The target is a response regulator transcription factor from a Chloroflexota bacterium, or possibly one domain of it, with the sequence: MTVWCHTHSHIIQRHAIVPRRSRTDGLTGREVEILRRVTSGLTNRQLAEELGVSTRTIDAHLRSVYAKLGVKSRSAATRYAIEHHLV

The starting binder is a nanobody (VHH) of 118 residues, with the sequence: EVKLVESGGGLVQPGGSLRLSCAASGFTSDFNYMGWYRQTPGKQRDLVADIIIGFPPNYGDSVKGRFTISRDNTKNTVYLQMNSLKPEDTAVYYCAAIPRNSGGTVYWGQGTQVTVSS

The two are predicted to dock like this:
Amino acid sequence: MTVWCHTHSHIIQRHAIVPRRSRTDGLTGREVEILRRVTSGLTNRQLAEELGVSTRTIDAHLRSVYAKLGVKSRSAATRYAIEHHLV
Amino acid sequence: EVKLVESGGGLVQPGGSLRLSCAASGFTSDFNYMGWYRQTPGKQRDLVADIIIGFPPNYGDSVKGRFTISRDNTKNTVYLQMNSLKPEDTAVYYCAAIPRNSGGTVYWGQGTQVTVSS
């Protein structure tokens, strides 16, 4: 029994893909996770459900994230995150 | 798995046009984000144009009015129409995409070379 099939596929990806860690730009780990989901188009309700918190808590997190990034909207945050490798 | 393949690059004279295509395969879901970046040797990738669902297309300052990004939702394909090409547009062009309602992973293509030269 070997894990050759998994490692073979894994090896190919390691050589081809952007292997970069996202910068955090002063975001907490929680805020990075929220930002990643925002960039994938999750709504505030979906975020609240996934993180087990209220939508009001998500709103507060997003205000903090936007302030730290210097952006005013989800679309600007999404573009900022991609351009600055935060996601 | 998810795979993005760019095509349509090549050699063109200044003032010419090219149309780039980025075909996504291995997906059954939509994308929240699709875009084009370009890179010259020794420099970081620069945003060329992108589309976020629900928002107008966005363009880098140097390509506004010359390039048009568009998307064919029935084929999971994004296009970049490049007109009035200049030597400074010479670069490797990369497609990027983020699946909707995911963990936010950015997928990148392998790139297609565009060379604008007399």

The site is largely helical and brings together two stretches of the target. In the first, Thr39 and Ser40 lead from a helix into a loop at Gly41 and Leu42, and are met by the binder's CDR1 and CDR3 loops. In the second, a helix presents Ser75, Thr78 and Arg79 to CDR2, and Ile82 to the binder's Tyr33, Tyr37 and Ile98. Target Val87 lies in the loop beyond. Residues are numbered sequentially along each chain, without an antibody numbering scheme.

All structures and effects described here are computational predictions, and none has been confirmed by experiment. Each variant is made from, and compared with, the parent sequence, meaning the best design up to that point.

The first replacement, P99H, alters a CDR3 proline that only grazes target Ser40. Modelled in complex with the target, the variant is seemingly a far weaker binder. It cannot be placed reliably, so the histidine's contacts are unknown. Proline restricts the backbone, and its value here may lie in shaping the loop for its neighbours.

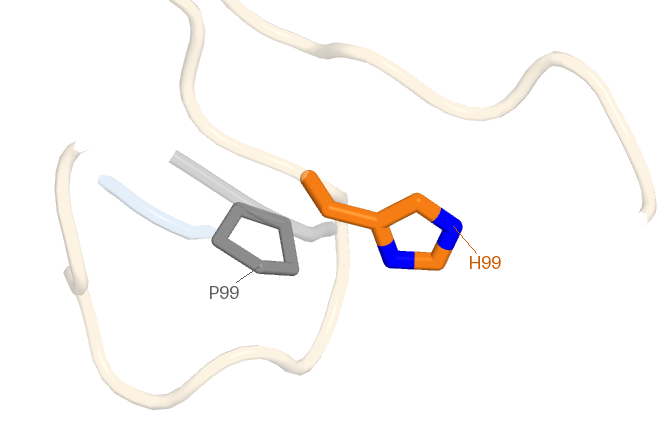
The P99H replacement, with no target residue near enough to draw; in the close-ups the old side chain is gray, the new one orange and any target residues blue. These views use one predicted model apiece and draw its polar contacts as dashes; a bond that most other predictions lack is treated as absent in the text.

In CDR2, D50E lengthens an aspartate that lies against target Arg79 and forms a salt bridge with it. The replacement lowers predicted affinity, and no dependable arrangement of the complex emerges. Since the charge is conserved, the likely difficulty is geometric: an extra methylene may carry the carboxylate past its best position for pairing.

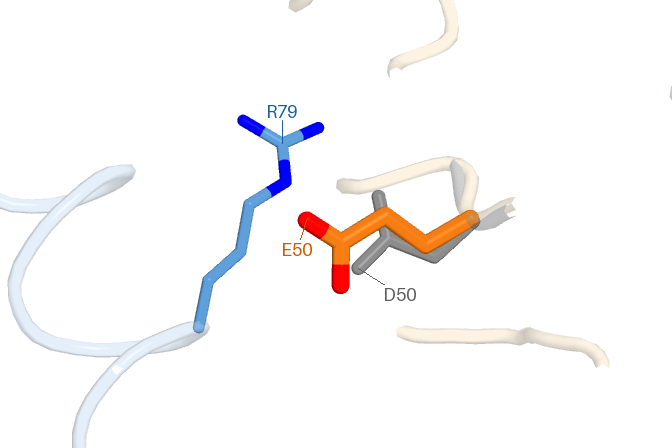
D50E beside target Arg79, with the variant superposed on the parent's pose.

The binder's Asn32, in CDR1, hydrogen bonds to the backbone of target Thr39 and rests against Ser40 and Gly41. When introduced into this binder, N32L is predicted to impair binding severely, leaving the binding mode uncertain. Leucine is close to asparagine in size but its side chain cannot hydrogen bond, so it would probably cover a polar backbone group without satisfying it.

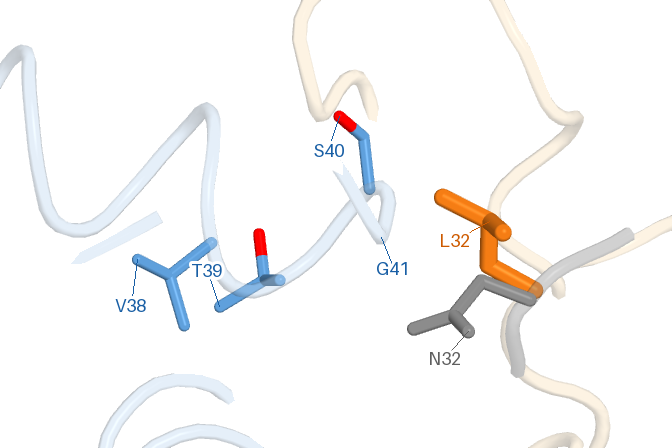
N32L overlaid on the parent's pose, with target Val38, Thr39, Ser40 and Gly41.

G104E gives an acidic side chain to a CDR3 glycine that lightly brushes target Arg36, Thr39, Ser40 and Val87. The computed outcome is a greatly destabilized complex, with no well-defined contacts. Although glutamate could in principle pair with Arg36, there may be no room for it, or the loop may need a conformation that only glycine adopts easily.

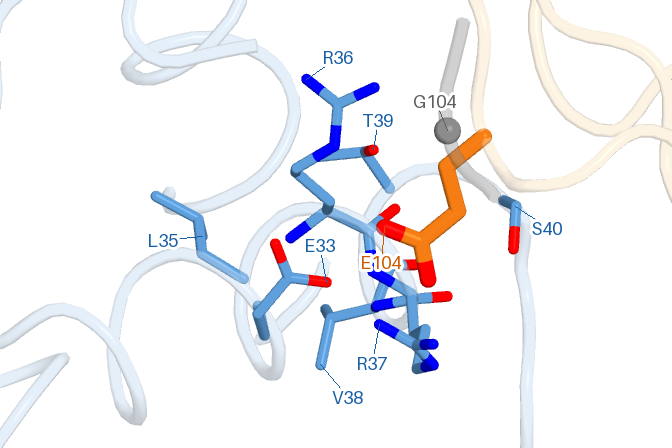
G104E overlaid on the parent's pose, among target residues including Arg36, Arg37, Thr39 and Ser40.

The binder is next altered by P99N, which puts a small amide in place of the proline at the margin of target Ser40. Its predicted grip is thereby loosened considerably, and its position on the target is unresolved. Two different side chains have now fared alike, which points to the loss of proline itself as the cause.

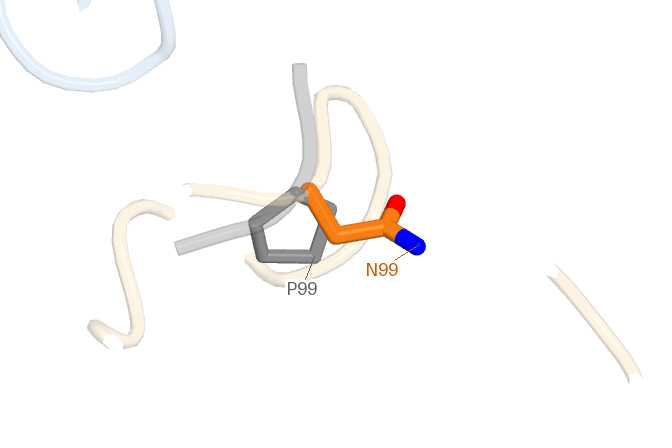
P99N in close-up, with no target residue within drawing distance.

I52F places an aromatic ring in CDR2, where the binder's isoleucine sits against target Ser75, Thr78 and Arg79. The modelled variant appears to be a weaker binder, and yields no trustworthy picture of the ring's contacts. A compact, branched side chain plausibly fits this helical surface better than a larger, flat one.

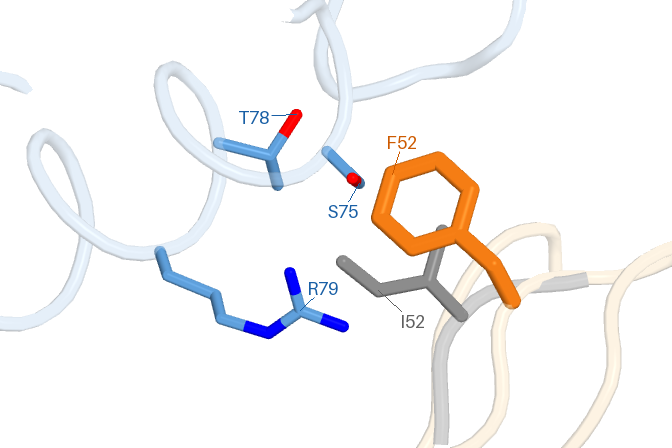
I52F with target Ser75, Thr78 and Arg79.

Also in CDR2, F55Y adds a hydroxyl to a ring that contacts target Ser75. This raises predicted affinity substantially, and the variant becomes the parent sequence. Tyr55 still lies against Ser75, while a hydrogen bond from the backbone of binder Pro56 to target Arg79 disappears. These contacts do not explain the gain, although a more polar ring may suit the polar surroundings.

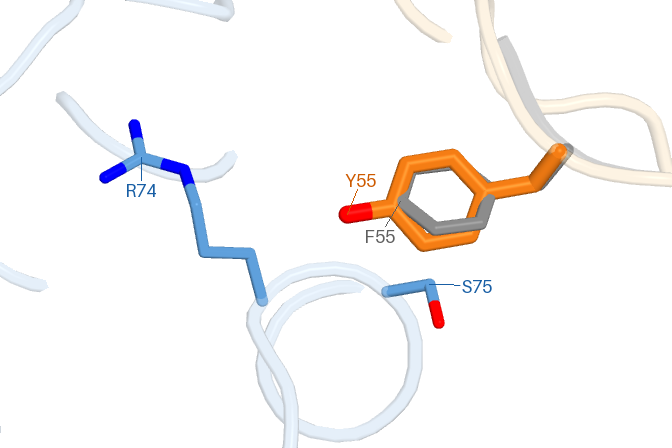
F55Y with target Arg74 and Ser75.

V106Y enlarges a CDR3 valine that makes a nonpolar contact with target Val87. Introduced into the new parent sequence, it is expected to impair binding greatly. No reliable complex is obtained, and the simplest inference is that a space suited to valine cannot accommodate a tyrosine ring.

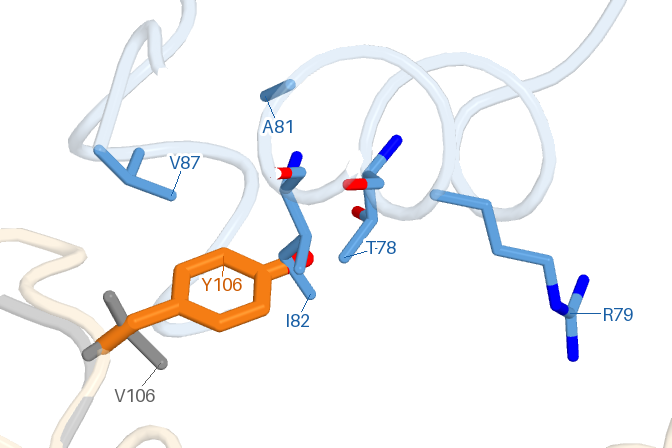
V106Y superposed on the parent's pose, with target Thr78, Arg79, Ala81, Ile82 and Val87.

N32L is now made alongside the inherited Tyr55, again removing the amide that bonds to the backbone of target Thr39 and touches Ser40 and Gly41. The predicted outcome is a strongly destabilized complex of uncertain geometry. The gain in CDR2 evidently does not make up for losing this polar contact in CDR1.

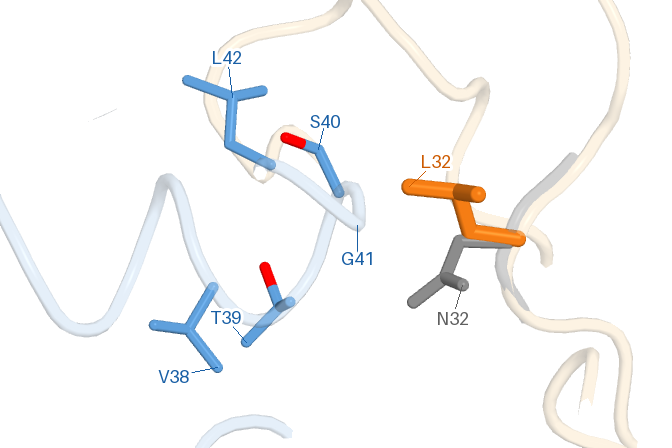
N32L in the Tyr55 background, overlaid on the parent's pose, with target residues Val38 to Leu42.

With G104W, the largest side chain replaces the binder glycine that skims target Arg36, Thr39, Ser40 and Val87. The binder's modelled hold is loosened drastically, and the indole cannot be assigned contacts. Because tryptophan is neutral, the earlier result with glutamate is unlikely to reflect charge alone.

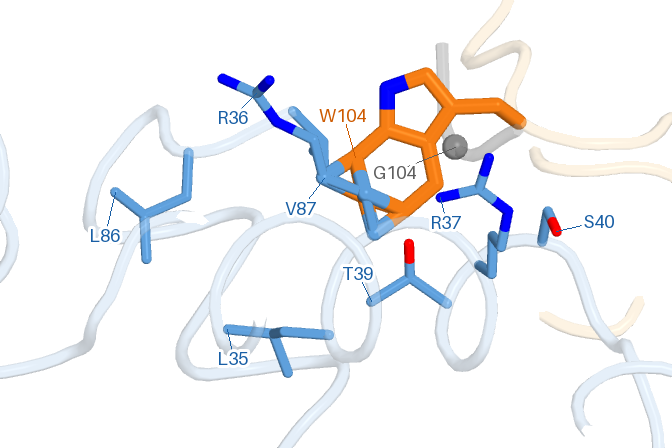
G104W among target residues including Arg36, Thr39, Ser40 and Val87.

Y33M exchanges the CDR1 tyrosine that rests on target Ile82 for a flexible thioether. In the modelled complex this variant is seemingly a much weaker binder, with no settled orientation. Methionine is hydrophobic, but it probably cannot reproduce the flat, rigid face that the ring offers to the isoleucine.

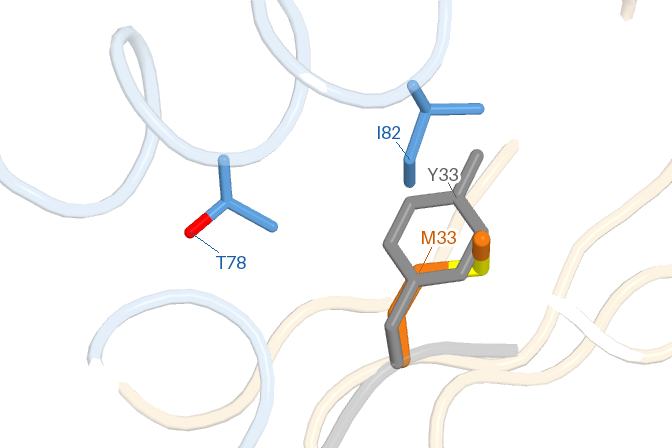
Y33M superposed on the parent's pose, with target Thr78 and Ile82.

G104M puts an unbranched, nonpolar chain at the binder glycine bordering target Arg36, Thr39, Ser40 and Val87. It lowers computed affinity sharply, and the binder again cannot be positioned with confidence. Acidic, aromatic and flexible side chains have all been costly here, consistent with a need for either the small size or the backbone freedom of glycine.

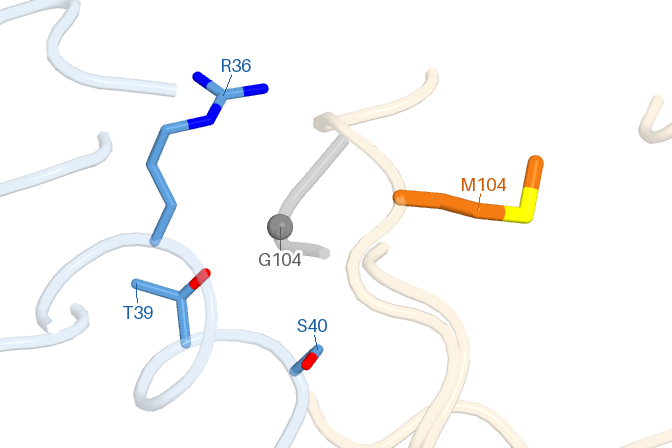
G104M overlaid on the parent's pose, with target Arg36, Thr39 and Ser40.

I52L keeps the volume of the binder isoleucine that spans target Ser75, Thr78 and Arg79, but moves its branch point. Once introduced, it is predicted to impair binding. Leu52 retains the contact with Ser75 and no longer reaches Thr78 or Arg79. Together with the phenylalanine variant, this suggests that the position depends on the shape of isoleucine as well as its hydrophobicity.

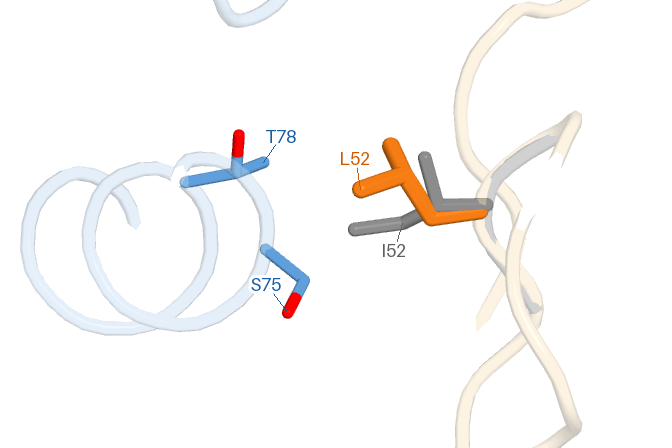
I52L with target Ser75 and Thr78, the parent being superposed on the variant's pose.

S102R brings a long, basic side chain to a CDR3 position whose backbone hydrogen bonds to target Ser40. The computed outcome is a more stable complex, and Arg102 joins Tyr55 in the parent sequence. The arginine gives up that bond but reaches target Glu50, lying against it in a salt bridge. Elsewhere, binder Tyr37 gains a hydrogen bond to target Glu83, and binder Asn101 gains a backbone hydrogen bond to target Ser40 while losing touch with Leu42. The new charge pair may contribute, but its share cannot be separated from these adjustments.

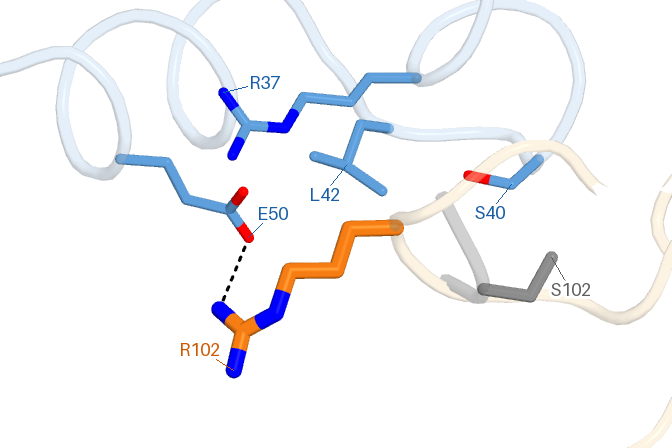
S102R with target Arg37, Ser40, Leu42 and Glu50, the parent being superposed on the variant's pose.

The adjacent binder residue, an asparagine bonded through its backbone to target Ser40, is then altered by N101Y. The predicted grip is thereby tightened, and this replacement is also carried forward. Tyr101 makes a backbone-to-backbone hydrogen bond with Ser40 and lies across target Gly41 and Leu42, so the ring probably helps by covering this nonpolar patch of loop. Binder Arg102 meanwhile loses its contact and salt bridge with target Glu50, which suggests that the pairing is dispensable.

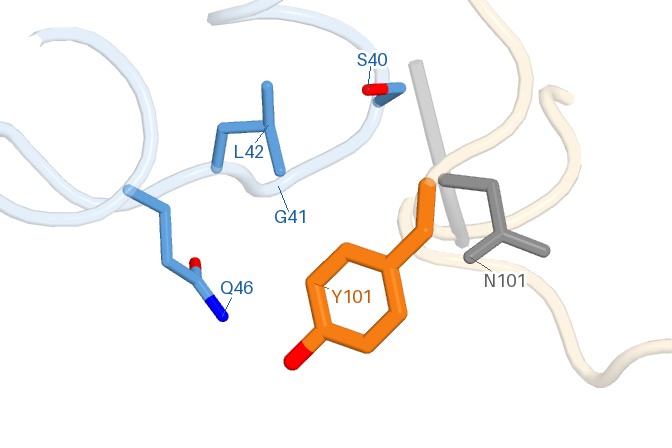
N101Y with target Ser40, Gly41, Leu42 and Gln46.

Y33W substitutes a larger aromatic system for the binder tyrosine on target Ile82. As modelled, the variant is a far weaker binder. Trp33 nevertheless keeps the Ile82 contact and adds target Thr78, and binder Ile52 picks up a contact with target Arg79. The added contacts do not account for the loss; the bulkier indole may disturb the fit of the surrounding interface.

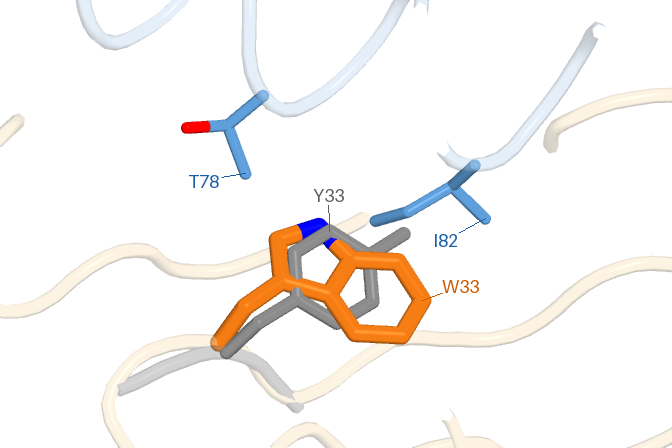
Y33W with target Thr78 and Ile82, the parent being overlaid on the variant's pose.

N58D places a negative charge on a CDR2 residue that lies against target Arg79. The replacement lowers predicted affinity. Asp58 keeps the contact and forms a salt bridge with the arginine, while the hydrogen bond between binder Tyr37 and target Glu83 is lost. Since binder Asp50 already pairs with Arg79, a second carboxylate may cost more in desolvation and repulsion than it returns.

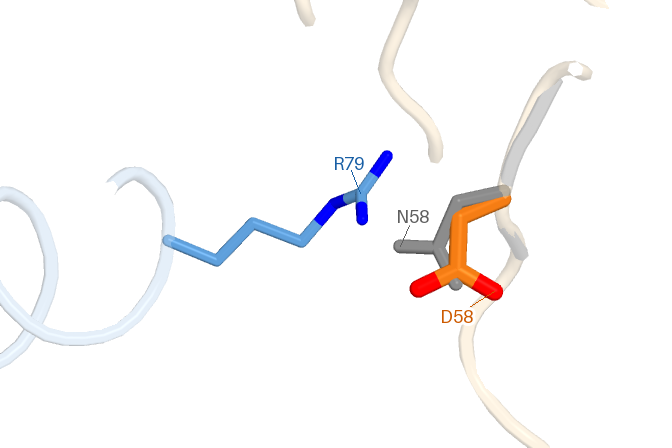
N58D beside target Arg79, the parent being overlaid on the variant's pose.

Y33F removes only the hydroxyl from the binder ring that meets target Ile82. When introduced, it has essentially no effect on predicted binding, and the parent sequence is retained. Phe33 keeps the same contact, so the methionine, tryptophan and phenylalanine variants together imply that a single six-membered ring is what matters. The bond from binder Tyr37 to target Glu83 is lost here too, making its loss an unlikely sole explanation for the N58D result.

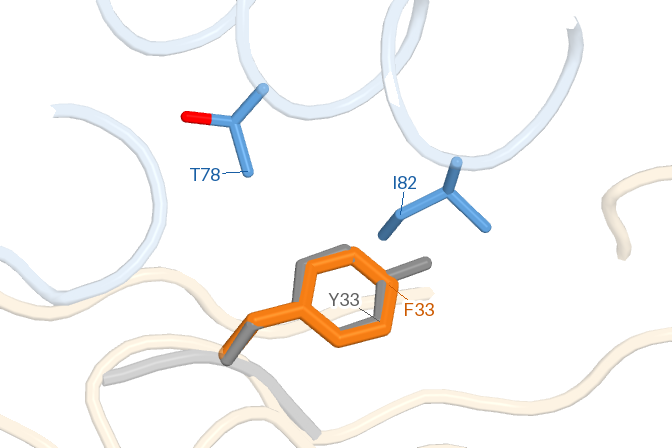
Y33F with target Thr78 and Ile82.

The best design overall is F55Y+S102R+N101Y, which has a confidently modelled interface and is predicted to bind far better than the starting nanobody. Its sequence is: EVKLVESGGGLVQPGGSLRLSCAASGFTSDFNYMGWYRQTPGKQRDLVADIIIGYPPNYGDSVKGRFTISRDNTKNTVYLQMNSLKPEDTAVYYCAAIPRYRGGTVYWGQGTQVTVSS

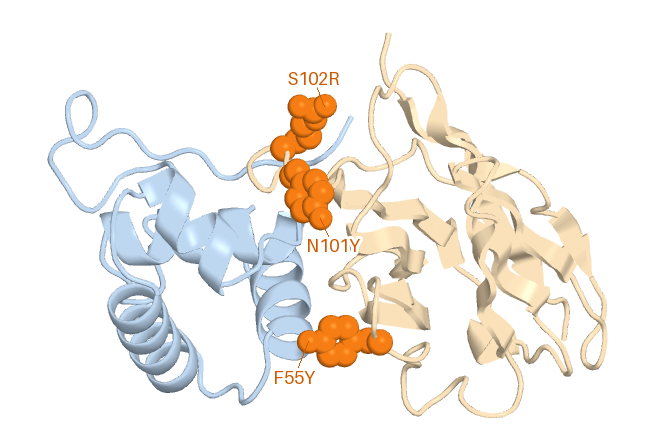
The whole final complex, with the target in pale blue, the binder in pale orange and the side chains of F55Y+S102R+N101Y as orange spheres.

Taken together, the predictions favor a binder that meets the target's Thr39 to Leu42 segment with both hydrogen bonds and nonpolar cover. The amide of binder Asn32 and the backbone of Tyr101 satisfy the target's main chain, while the tyrosine covers Gly41 and Leu42. Around target Ile82 they favor tyrosine or phenylalanine at binder position 33, accompanied by Tyr37, Ile98 and Trp108, which make contact but were not varied. From target Ser75 to Arg79, the preferred binder residues are isoleucine at 52, tyrosine at 55 and a short acidic side chain at 50, with neutral asparagine at 58. In CDR3 they favor proline at 99, glycine at 104, a compact valine at 106 against target Val87, and arginine over serine at 102, although its salt bridge does not persist.

The changes to avoid, on the same predictions, are replacing the binder's Pro99 or Gly104, making position 32 nonpolar, lengthening Asp50, reshaping Ile52, removing the ring at 33, adding bulk at 33 or 106, and offering target Arg79 a second carboxylate from position 58. At this site, an additional contact or salt bridge is by itself a poor guide to predicted affinity, and side-chain shape appears to count for more.